# Fitting a helical minibinder to a KilA-N domain

The surface covered by this binder was a mostly helical face of a bacterial KilA-N DNA-binding domain-containing protein. Tyrosine, phenylalanine, methionine, valine and isoleucine side chains formed a largely nonpolar patch, with lysines and acidic residues around its rim. A minibinder of 65 residues lay across this face with its two helices.

Target sequence: MEWIKNKDEMMIVNQEFLASRIYTIRGQKVMIDFELAEIYGYETKRFNEQVKNNIEKFDDDFRFQLTKDEWEFLRSKFSTSKPEAGSGGRRYLPFAFTEQGIYMLMTVLKGELAVKQSKALIWTF

Starting binder sequence: SELEEEEAFLEAELRNLDALIEIFEAHFRRTPDGNSPIARRVRRWMRQEREELEAELEAVREKLQ

In silico complex, binder last:
């Protein structure tokens, strides 16, 4: 069962919730930027700003942008409002984070919630 | 005081980082990839972050003397 708490506690999620957000792309387990942002309690824009401010830590071993075909395939598996983010045919392609990329995020995201969510993510992978 | 509040904040951040390092290292002791080039890169960045926090904390503590 998943649930969302108030802003001060941020979302606390179980392993089934996290596991359902792990995908296989290019033969690797990955998570998608907007879902990681939700898990860490960030707006996607703010999350990606944190990564961008630390871009030297994130080459393709840690993070890569989905191709259009990869995103369309993945989106066809969803039955959610998120795949059409921005409605109106936006061209933004999300970033996928590898398992190692999630470990690198631990050097970027700070605070007690970051510790808690990072622990949960590591155990799910 | 503001300096005492800053000290407490930095101490909490250092504890949080040490907890993350412990989680990271405990996880990799259980896998064969613990010394991979990628794991070493992450470990190097964690160590660097820790050094920066320690330096900030020491600077605040010197001002409190």
């Amino acid at each position: 069962m998943e649930w969302i708490k108030n802003k001060d506690e941020m979302m606390i999620v179980n392993q089934e919730f996290l596991a359902s957000r792990i995908y296989t792309i290019r033969g690797q387990k990955v998570m998608i930027d907007f879902e990681l942002a939700e898990i860490y309690g960030y707006e996607t824009k703010r999350f990606n700003e944190q990564v961008k401010n630390n871009i030297e830590k994130f080459d393709d071993d840690f993070r890569f942008q989905l191709t259009k075909d990869e995103w369309e395939f993945l989106r066809s598996k969803f039955s959610t409002s998120k795949p059409e983010a921005g409605s109106g045919g936006r061209r933004y392609l999300p970033f996928a984070f590898t398992e190692q990329g999630i470990y690198m995020l631990m050097t970027v995201l700070k605070g007690e919630l970051a510790v808690k969510q990072s622990k949960a993510l590591i155990w799910t992978f | 005081s503001e300096l005492e509040e800053e000290e407490a904040f930095l101490e909490a951040e250092l504890r949080n980082l040490d907890a993350l390092i412990e989680i990271f290292e405990a996880h990799f002791r259980r896998t064969p990839d613990g010394n991979s080039p990628i794991a070493r890169r992450v470990r190097r960045w964690m160590r660097q972050e820790r050094e920066e926090l320690e330096a900030e904390l020491e600077a605040v503590r010197e001002k409190l003397q």

Nothing here was measured: the structures were predicted, and every statement about binding was inferred from them. Each trial introduced one or two mutations into the template, meaning the best design up to that point, and was judged against it.

## Helix 2 and the lysine rim

The first trial put histidine in place of Phe28 on helix 1 and arginine in place of Glu49 on helix 2. Predicted binding was essentially unchanged. Phe28 had rested against the target's Tyr103, whereas the histidine only grazed the target's Gln100. Glu49 had formed salt bridges with the target's Lys57 and Lys110, and the arginine instead brought a positive charge close to Lys110.

Such a charge reversal would ordinarily be costly, so the contacts did not explain the neutral result. Salt bridges exposed to water often contribute little, though the two mutations could also have offset each other. The starting design remained the template.

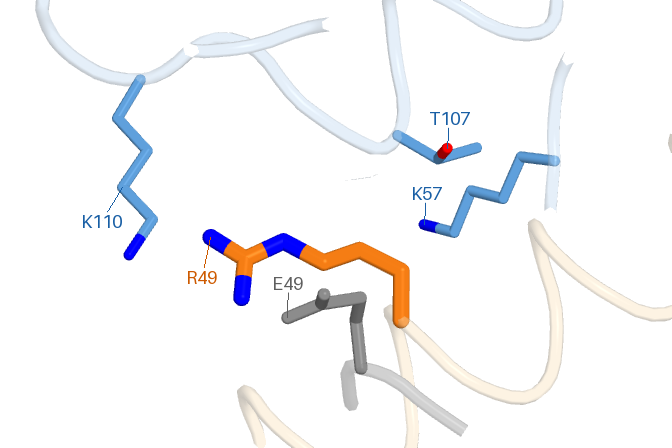
Arginine (orange) in place of the binder's Glu49 (gray), with target residues Lys57, Thr107 and Lys110 in blue. The close-ups each come from a single predicted structure, whose polar contacts are dashed; some don't hold up in repeat predictions, and the text doesn't count them.

At the same positions, the second trial placed tryptophan in place of Phe28 and leucine in place of Glu49. This design was predicted to bind more weakly. It could not be placed reliably on the target, leaving no new contacts to compare with the old ones. Tryptophan might have been too bulky beside the target's Tyr103, or leucine poorly suited to the lysine rim, but the trial could not separate these possibilities. Neither mutation was kept.

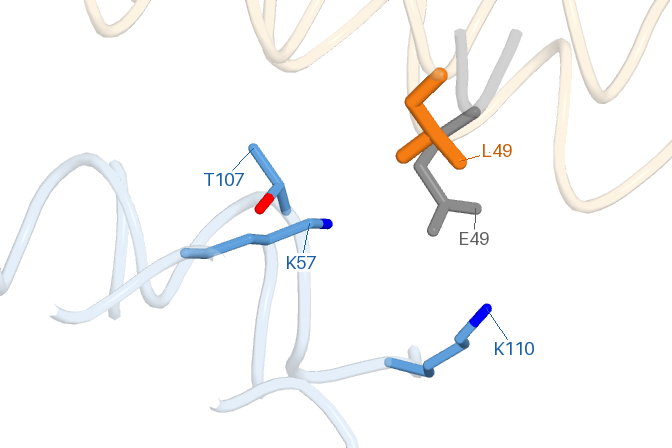
Leucine in place of the binder's Glu49, shown with target residues Lys57, Thr107 and Lys110.

Tyrosine in place of Trp45, one turn back along helix 2, had a neutral predicted effect. The tryptophan had lain against the target's Glu56, Lys57, Met104 and Thr107, and the smaller tyrosine reached all of these except Glu56. A broad aromatic ring can cover both a methionine and the hydrocarbon stem of a lysine, and apparently either ring was adequate here. The template retained Trp45.

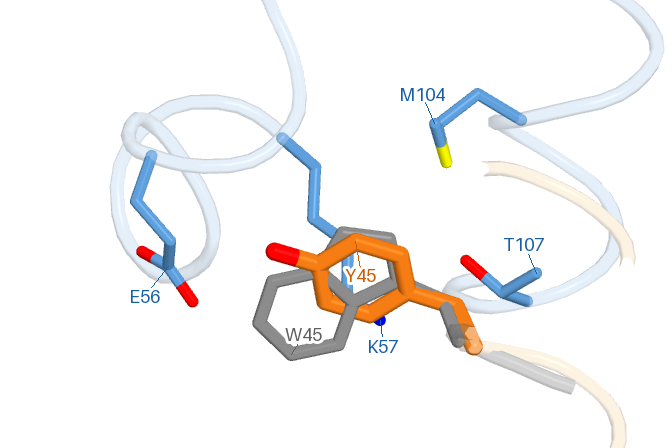
Tyrosine in place of the binder's Trp45, with target residues Glu56, Lys57, Met104 and Thr107.

## The central patch

With histidine in place of Leu20, on helix 1, predicted binding was stronger. Leucine had made only nonpolar contact with the target's Met106 and Val115. Histidine preserved that packing and extended it to the target's Ala114. It also formed hydrogen bonds to the target's Ser118 and to the backbone of Met106 and Ala114.

Even a surface lined with greasy side chains can expose polar backbone groups, which leucine has no way to satisfy. Histidine offers a flat ring for packing along with nitrogens for hydrogen bonding, and this combination probably accounted for the gain. The His20 design became the template.

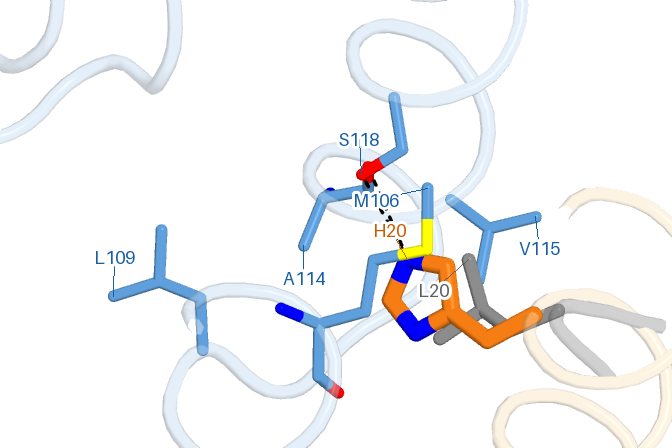
Histidine in place of the binder's Leu20, with target residues Met106, Leu109, Ala114, Val115 and Ser118.

Leucine in place of Val42, on helix 2, was predicted to destabilize the complex severely. Valine had nestled among the target's Phe62, Tyr103 and Met104, while the leucine variant yielded no trustworthy bound arrangement. Both residues are hydrophobic, so size and shape were the likelier cause. Leucine projects farther from the backbone, and at a close approach that could hold the whole helix away from the target. Val42 stayed.

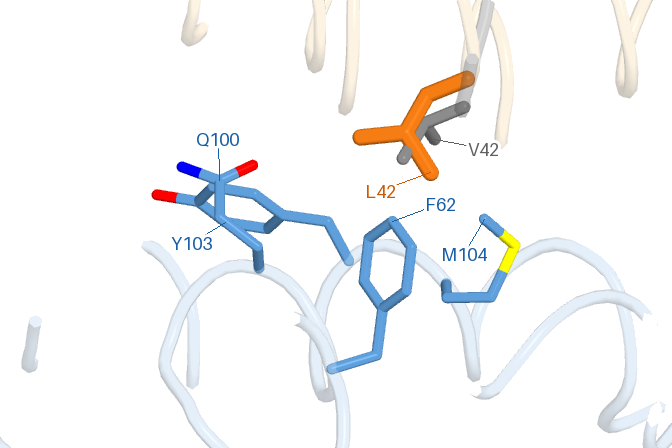
Leucine in place of the binder's Val42, shown with target residues Phe62, Gln100, Tyr103 and Met104.

Back on helix 1, leucine in place of Phe24 left predicted binding about where it was. Leucine leaned on the target's Tyr103 just as phenylalanine had, suggesting that this contact did not require an aromatic ring. Elsewhere, the binder's Glu13 came against the target's Lys110 and the binder's Met46 against the target's Thr107, without any net benefit. The mutation was not carried forward.

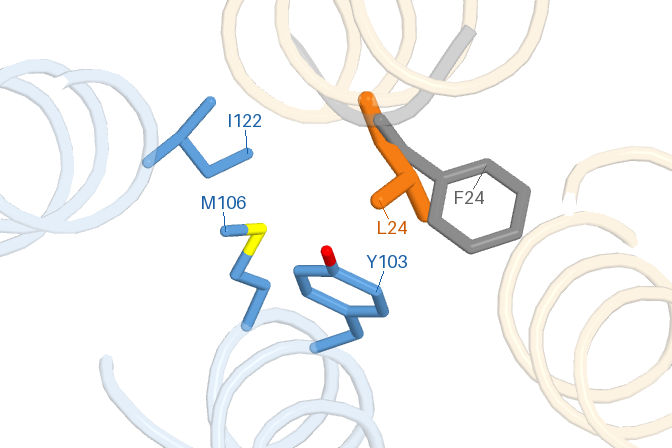
Leucine in place of the binder's Phe24, with target residues Tyr103, Met106 and Ile122.

The next trial put methionine in place of Val42, and the predicted effect was strongly negative. Valine's fit against the target's Phe62, Tyr103 and Met104 gave way to a complex too uncertain to interpret. Methionine is flexible and can often adapt to a pocket, but like leucine it is longer than valine. Together, the two results suggested that this site had little room to spare, and the template kept its valine.

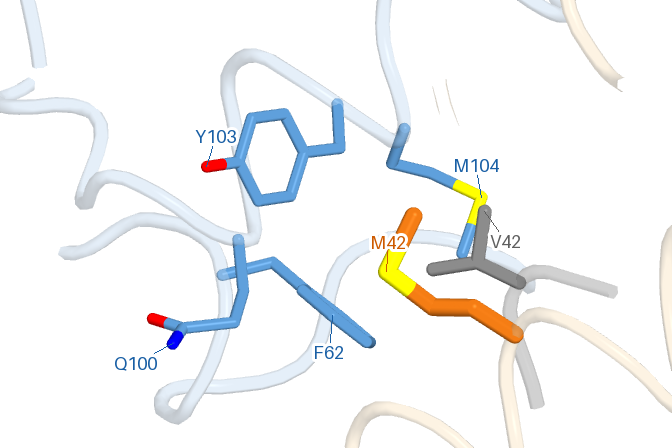
Methionine in place of the binder's Val42, shown with target residues Phe62, Gln100, Tyr103 and Met104.

A design with phenylalanine in place of Met46, one turn farther along helix 2, was predicted to bind much more tightly. In the template, this methionine had touched only the target's Met106, whereas the phenylalanine covered the target's Thr107 as well.

Reaching Thr107 was unlikely to be the whole explanation, since methionine had also done so in the neutral Leu24 variant. More plausibly, the broad, rigid ring filled the space better and gave up less freedom of movement on binding. Phe46 joined His20 in the template.

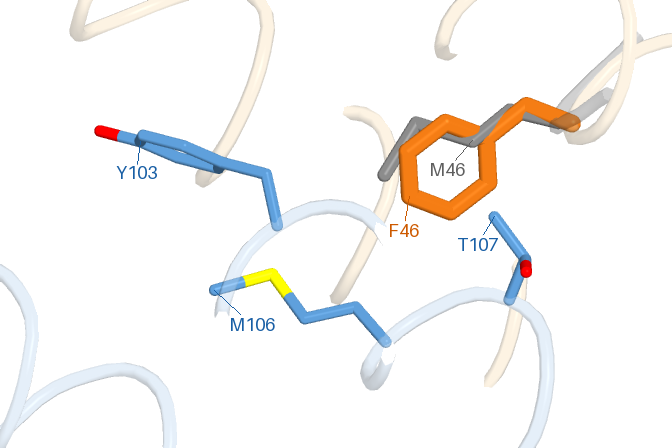
Phenylalanine in place of the binder's Met46, with target residues Tyr103, Met106 and Thr107.

## The edges of the interface

Glutamine in place of Glu13, on helix 1, was combined with tyrosine in place of Glu49. Predicted binding was far weaker. Binder position 13 merely brushed the target's Lys110 both before and after. At position 49, the salt bridge to the target's Lys57 disappeared, and the tyrosine made only glancing contact with the target's Thr107 and Lys110.

Trading a charge pair for a poorly packed ring offered a plausible explanation, although neither mutation was tested alone. Because the earlier design with Arg49 had been neutral, loss of the salt bridge seemed insufficient by itself, and the rim may simply have suited a flexible, charged side chain. Both glutamates were retained.

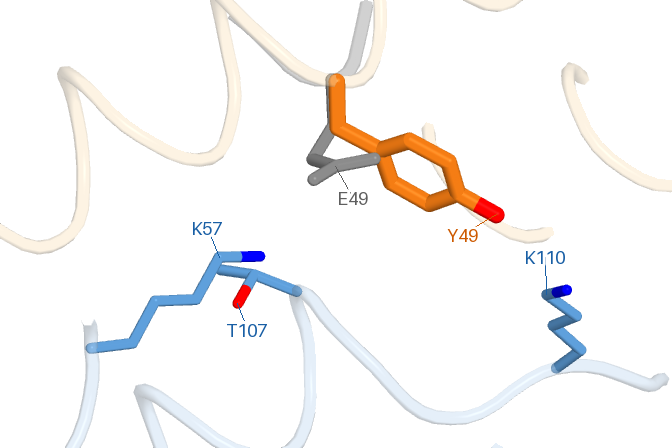
Tyrosine in place of the binder's Glu49, with target residues Lys57, Thr107 and Lys110.

Tyrosine in place of Arg30, near the end of helix 1, was predicted neither to stabilize nor to destabilize the complex. Neither side chain made lasting contact with the target, which probably explained why so large a chemical change mattered so little. The template stayed as it was.

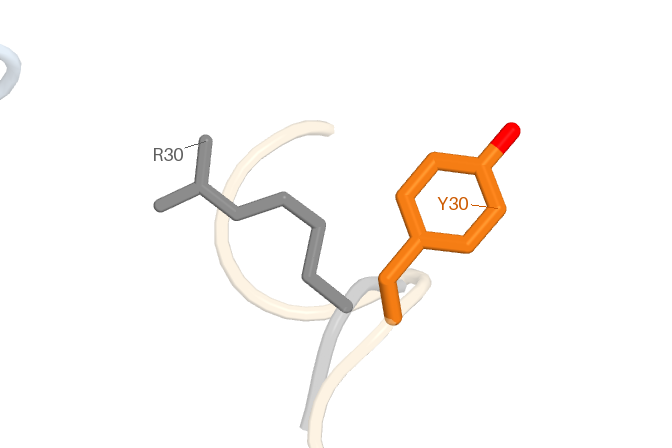
Tyrosine in place of the binder's Arg30, with no target residue near enough to be drawn.

## The middle of helix 1

For isoleucine in place of His20, the predicted effect was negative. Isoleucine still sat against the target's Met106, Ala114 and Val115, but it could not reproduce histidine's hydrogen bonds to the target's backbone and Ser118. Packing was also lost between the binder's Ile23, Ile38 and Val42 and the target's Met106, Asp61 and Phe62, respectively, although the binder's Glu49 gained a salt bridge to the target's Lys110. The hydrogen bonds may therefore have helped to seat the binder as a whole. His20 was kept.

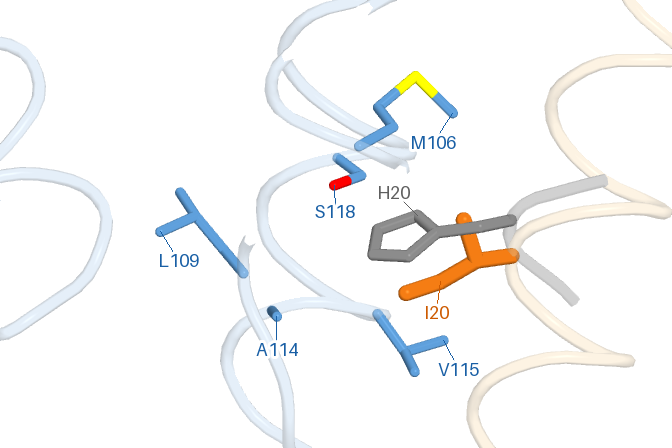
Isoleucine in place of the binder's His20, with target residues Met106, Leu109, Ala114, Val115 and Ser118.

One turn earlier on the helix, arginine in place of Asn16 weakened predicted binding. Both side chains lay against the target's Gly111, Glu112 and Val115, and the binder's His27 even gained a hydrogen bond to the target's Glu99. These contacts did not account for the loss. Notably, the arginine formed no salt bridge with Glu112, showing that neighboring opposite charges need not pair. Asn16 remained in the template.

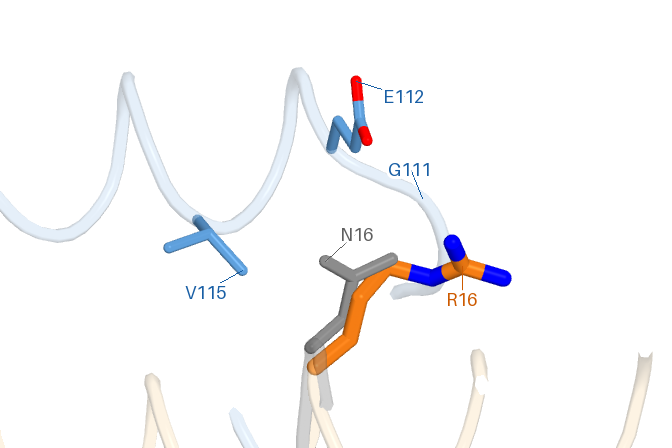
Arginine in place of the binder's Asn16, with target residues Gly111, Glu112 and Val115.

Leucine in place of His20 restored the starting residue, now alongside Phe46, and was predicted to destabilize the complex. The hydrogen bonds at this position vanished, and its packing shrank to the target's Met106 and Val115. New contacts from the binder's His27, Trp45 and Glu49 to the target's Glu99, Thr107 and Lys110, respectively, did not make up the difference. Histidine had now outperformed leucine in two backgrounds and isoleucine in one, supporting the inference that its polar ring mattered. The template was unchanged.

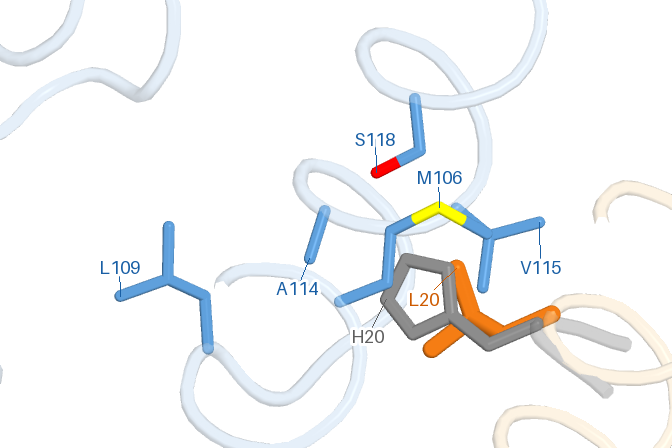
Leucine in place of the binder's His20, with target residues Met106, Leu109, Ala114, Val115 and Ser118.

## Where helix 1 meets the binder's loop

Alanine in place of Phe28 came together with glycine in place of Pro32, in the loop between the helices. The pair was predicted to stabilize the complex. In this template Phe28 had only skimmed the target's Gln100, and alanine made no persistent contact. Binder position 32 had no steady partner on the target as either proline or glycine. Nearby, the binder's His27 gained a hydrogen bond to the target's Glu99.

That bond had also appeared in designs with weaker predicted binding, so it was hardly a full explanation. Removing a bulky ring, loosening the loop, or both may have let the end of the helix settle differently. The mutations entered the template together, with their separate contributions unknown.

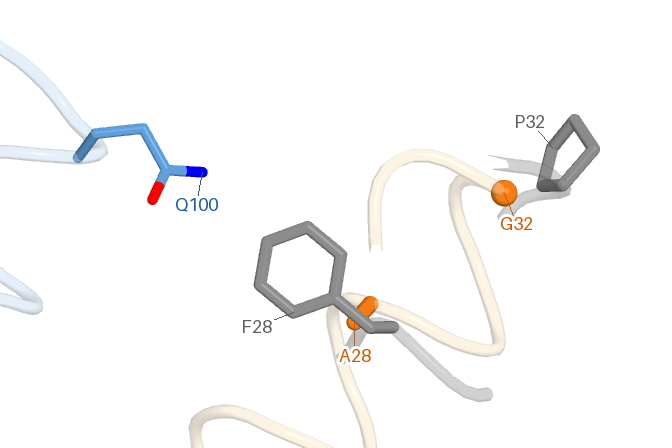
Alanine in place of the binder's Phe28 and glycine in place of its Pro32, with target residue Gln100.

Arginine in place of Thr31, at the tip of helix 1, had a positive predicted effect. Threonine had made no steady contact, whereas the longer, positively charged arginine formed a salt bridge with the target's Glu99.

The neighboring contacts shifted too. The binder's His27 gave up its hydrogen bond to Glu99 for one to the backbone of the target's Ile122, and both His27 and the binder's Arg30 settled against the target's Trp123. Meanwhile, the binder's Ile23 drew away from the target's Ser118 and Ile122. The gain probably reflected both the new charge pair and this rearrangement. Arg31 was carried forward.

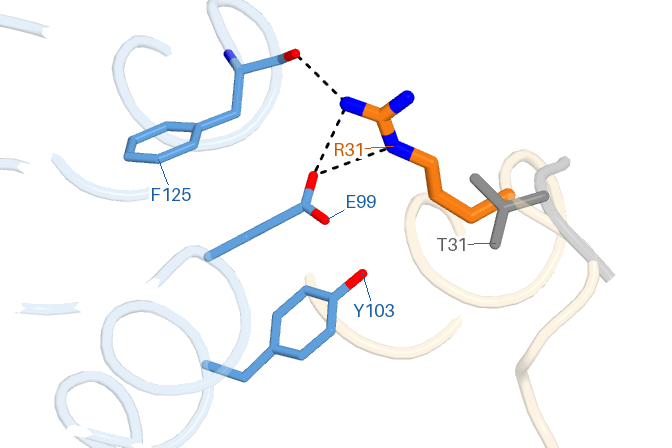
Arginine in place of the binder's Thr31, with target residues Glu99, Tyr103 and Phe125.

## The target's loop around Gly111

With serine in place of Asn16, predicted binding was much the same. Asparagine had touched the target's Gly111, Glu112 and Val115, while serine lay against the target's Lys110 and Gly111 and hydrogen-bonded to the Gly111 backbone. The binder's Glu13 also met Lys110, and its His20 gained a hydrogen bond to the backbone of the target's Leu109. Against this, the binder's His27 lost its packing with the target's Glu99 and Trp123, and the binder's Glu49 lost its salt bridge to Lys110. Gains and losses appeared to cancel, and Asn16 stayed.

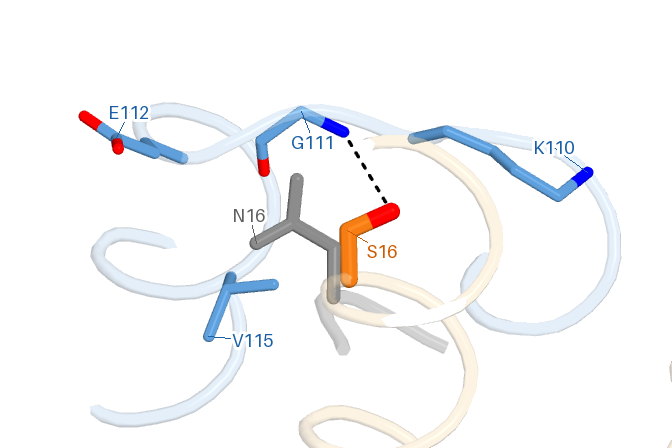
Serine in place of the binder's Asn16, with target residues Lys110, Gly111, Glu112 and Val115.

## The interface as a whole

The best design carried histidine in place of Leu20, alanine in place of Phe28, arginine in place of Thr31, glycine in place of Pro32 and phenylalanine in place of Met46. It was predicted to bind far more tightly than the starting design, and its interface was modelled with confidence.

Final binder sequence: SELEEEEAFLEAELRNLDAHIEIFEAHARRRGDGNSPIARRVRRWFRQEREELEAELEAVREKLQ

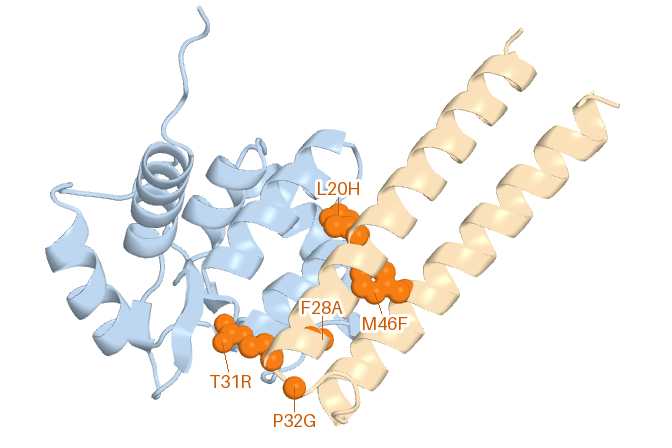
The final complex, with the target in pale blue, the binder in pale orange and the side chains that differ from the start as orange spheres.

The predictions favored a closely fitted nonpolar center on helix 2. This meant a compact valine at binder position 42 against the target's Phe62, Tyr103 and Met104, a phenylalanine at 46 over the target's Met106 and Thr107, and either tryptophan or tyrosine at 45. On helix 1, they favored histidine at 20, which both packed and hydrogen-bonded, and arginine at 31, within reach of the target's Glu99. Phenylalanine and leucine served equally at 24, while Ala28 and Gly32 were favored as a pair. The binder's Ile23, His27, Ile38 and Arg41 also lined the interface, the last pairing with the target's Asp59 and Asp61, but these were never varied.

The changes to avoid, according to the predictions, were longer side chains at binder position 42, purely aliphatic ones at 20 and arginine at 16. Leucine and tyrosine at 49 were also suspect, though each was tried only alongside another mutation, so a charged residue remained the better-supported choice beside the target's lysines.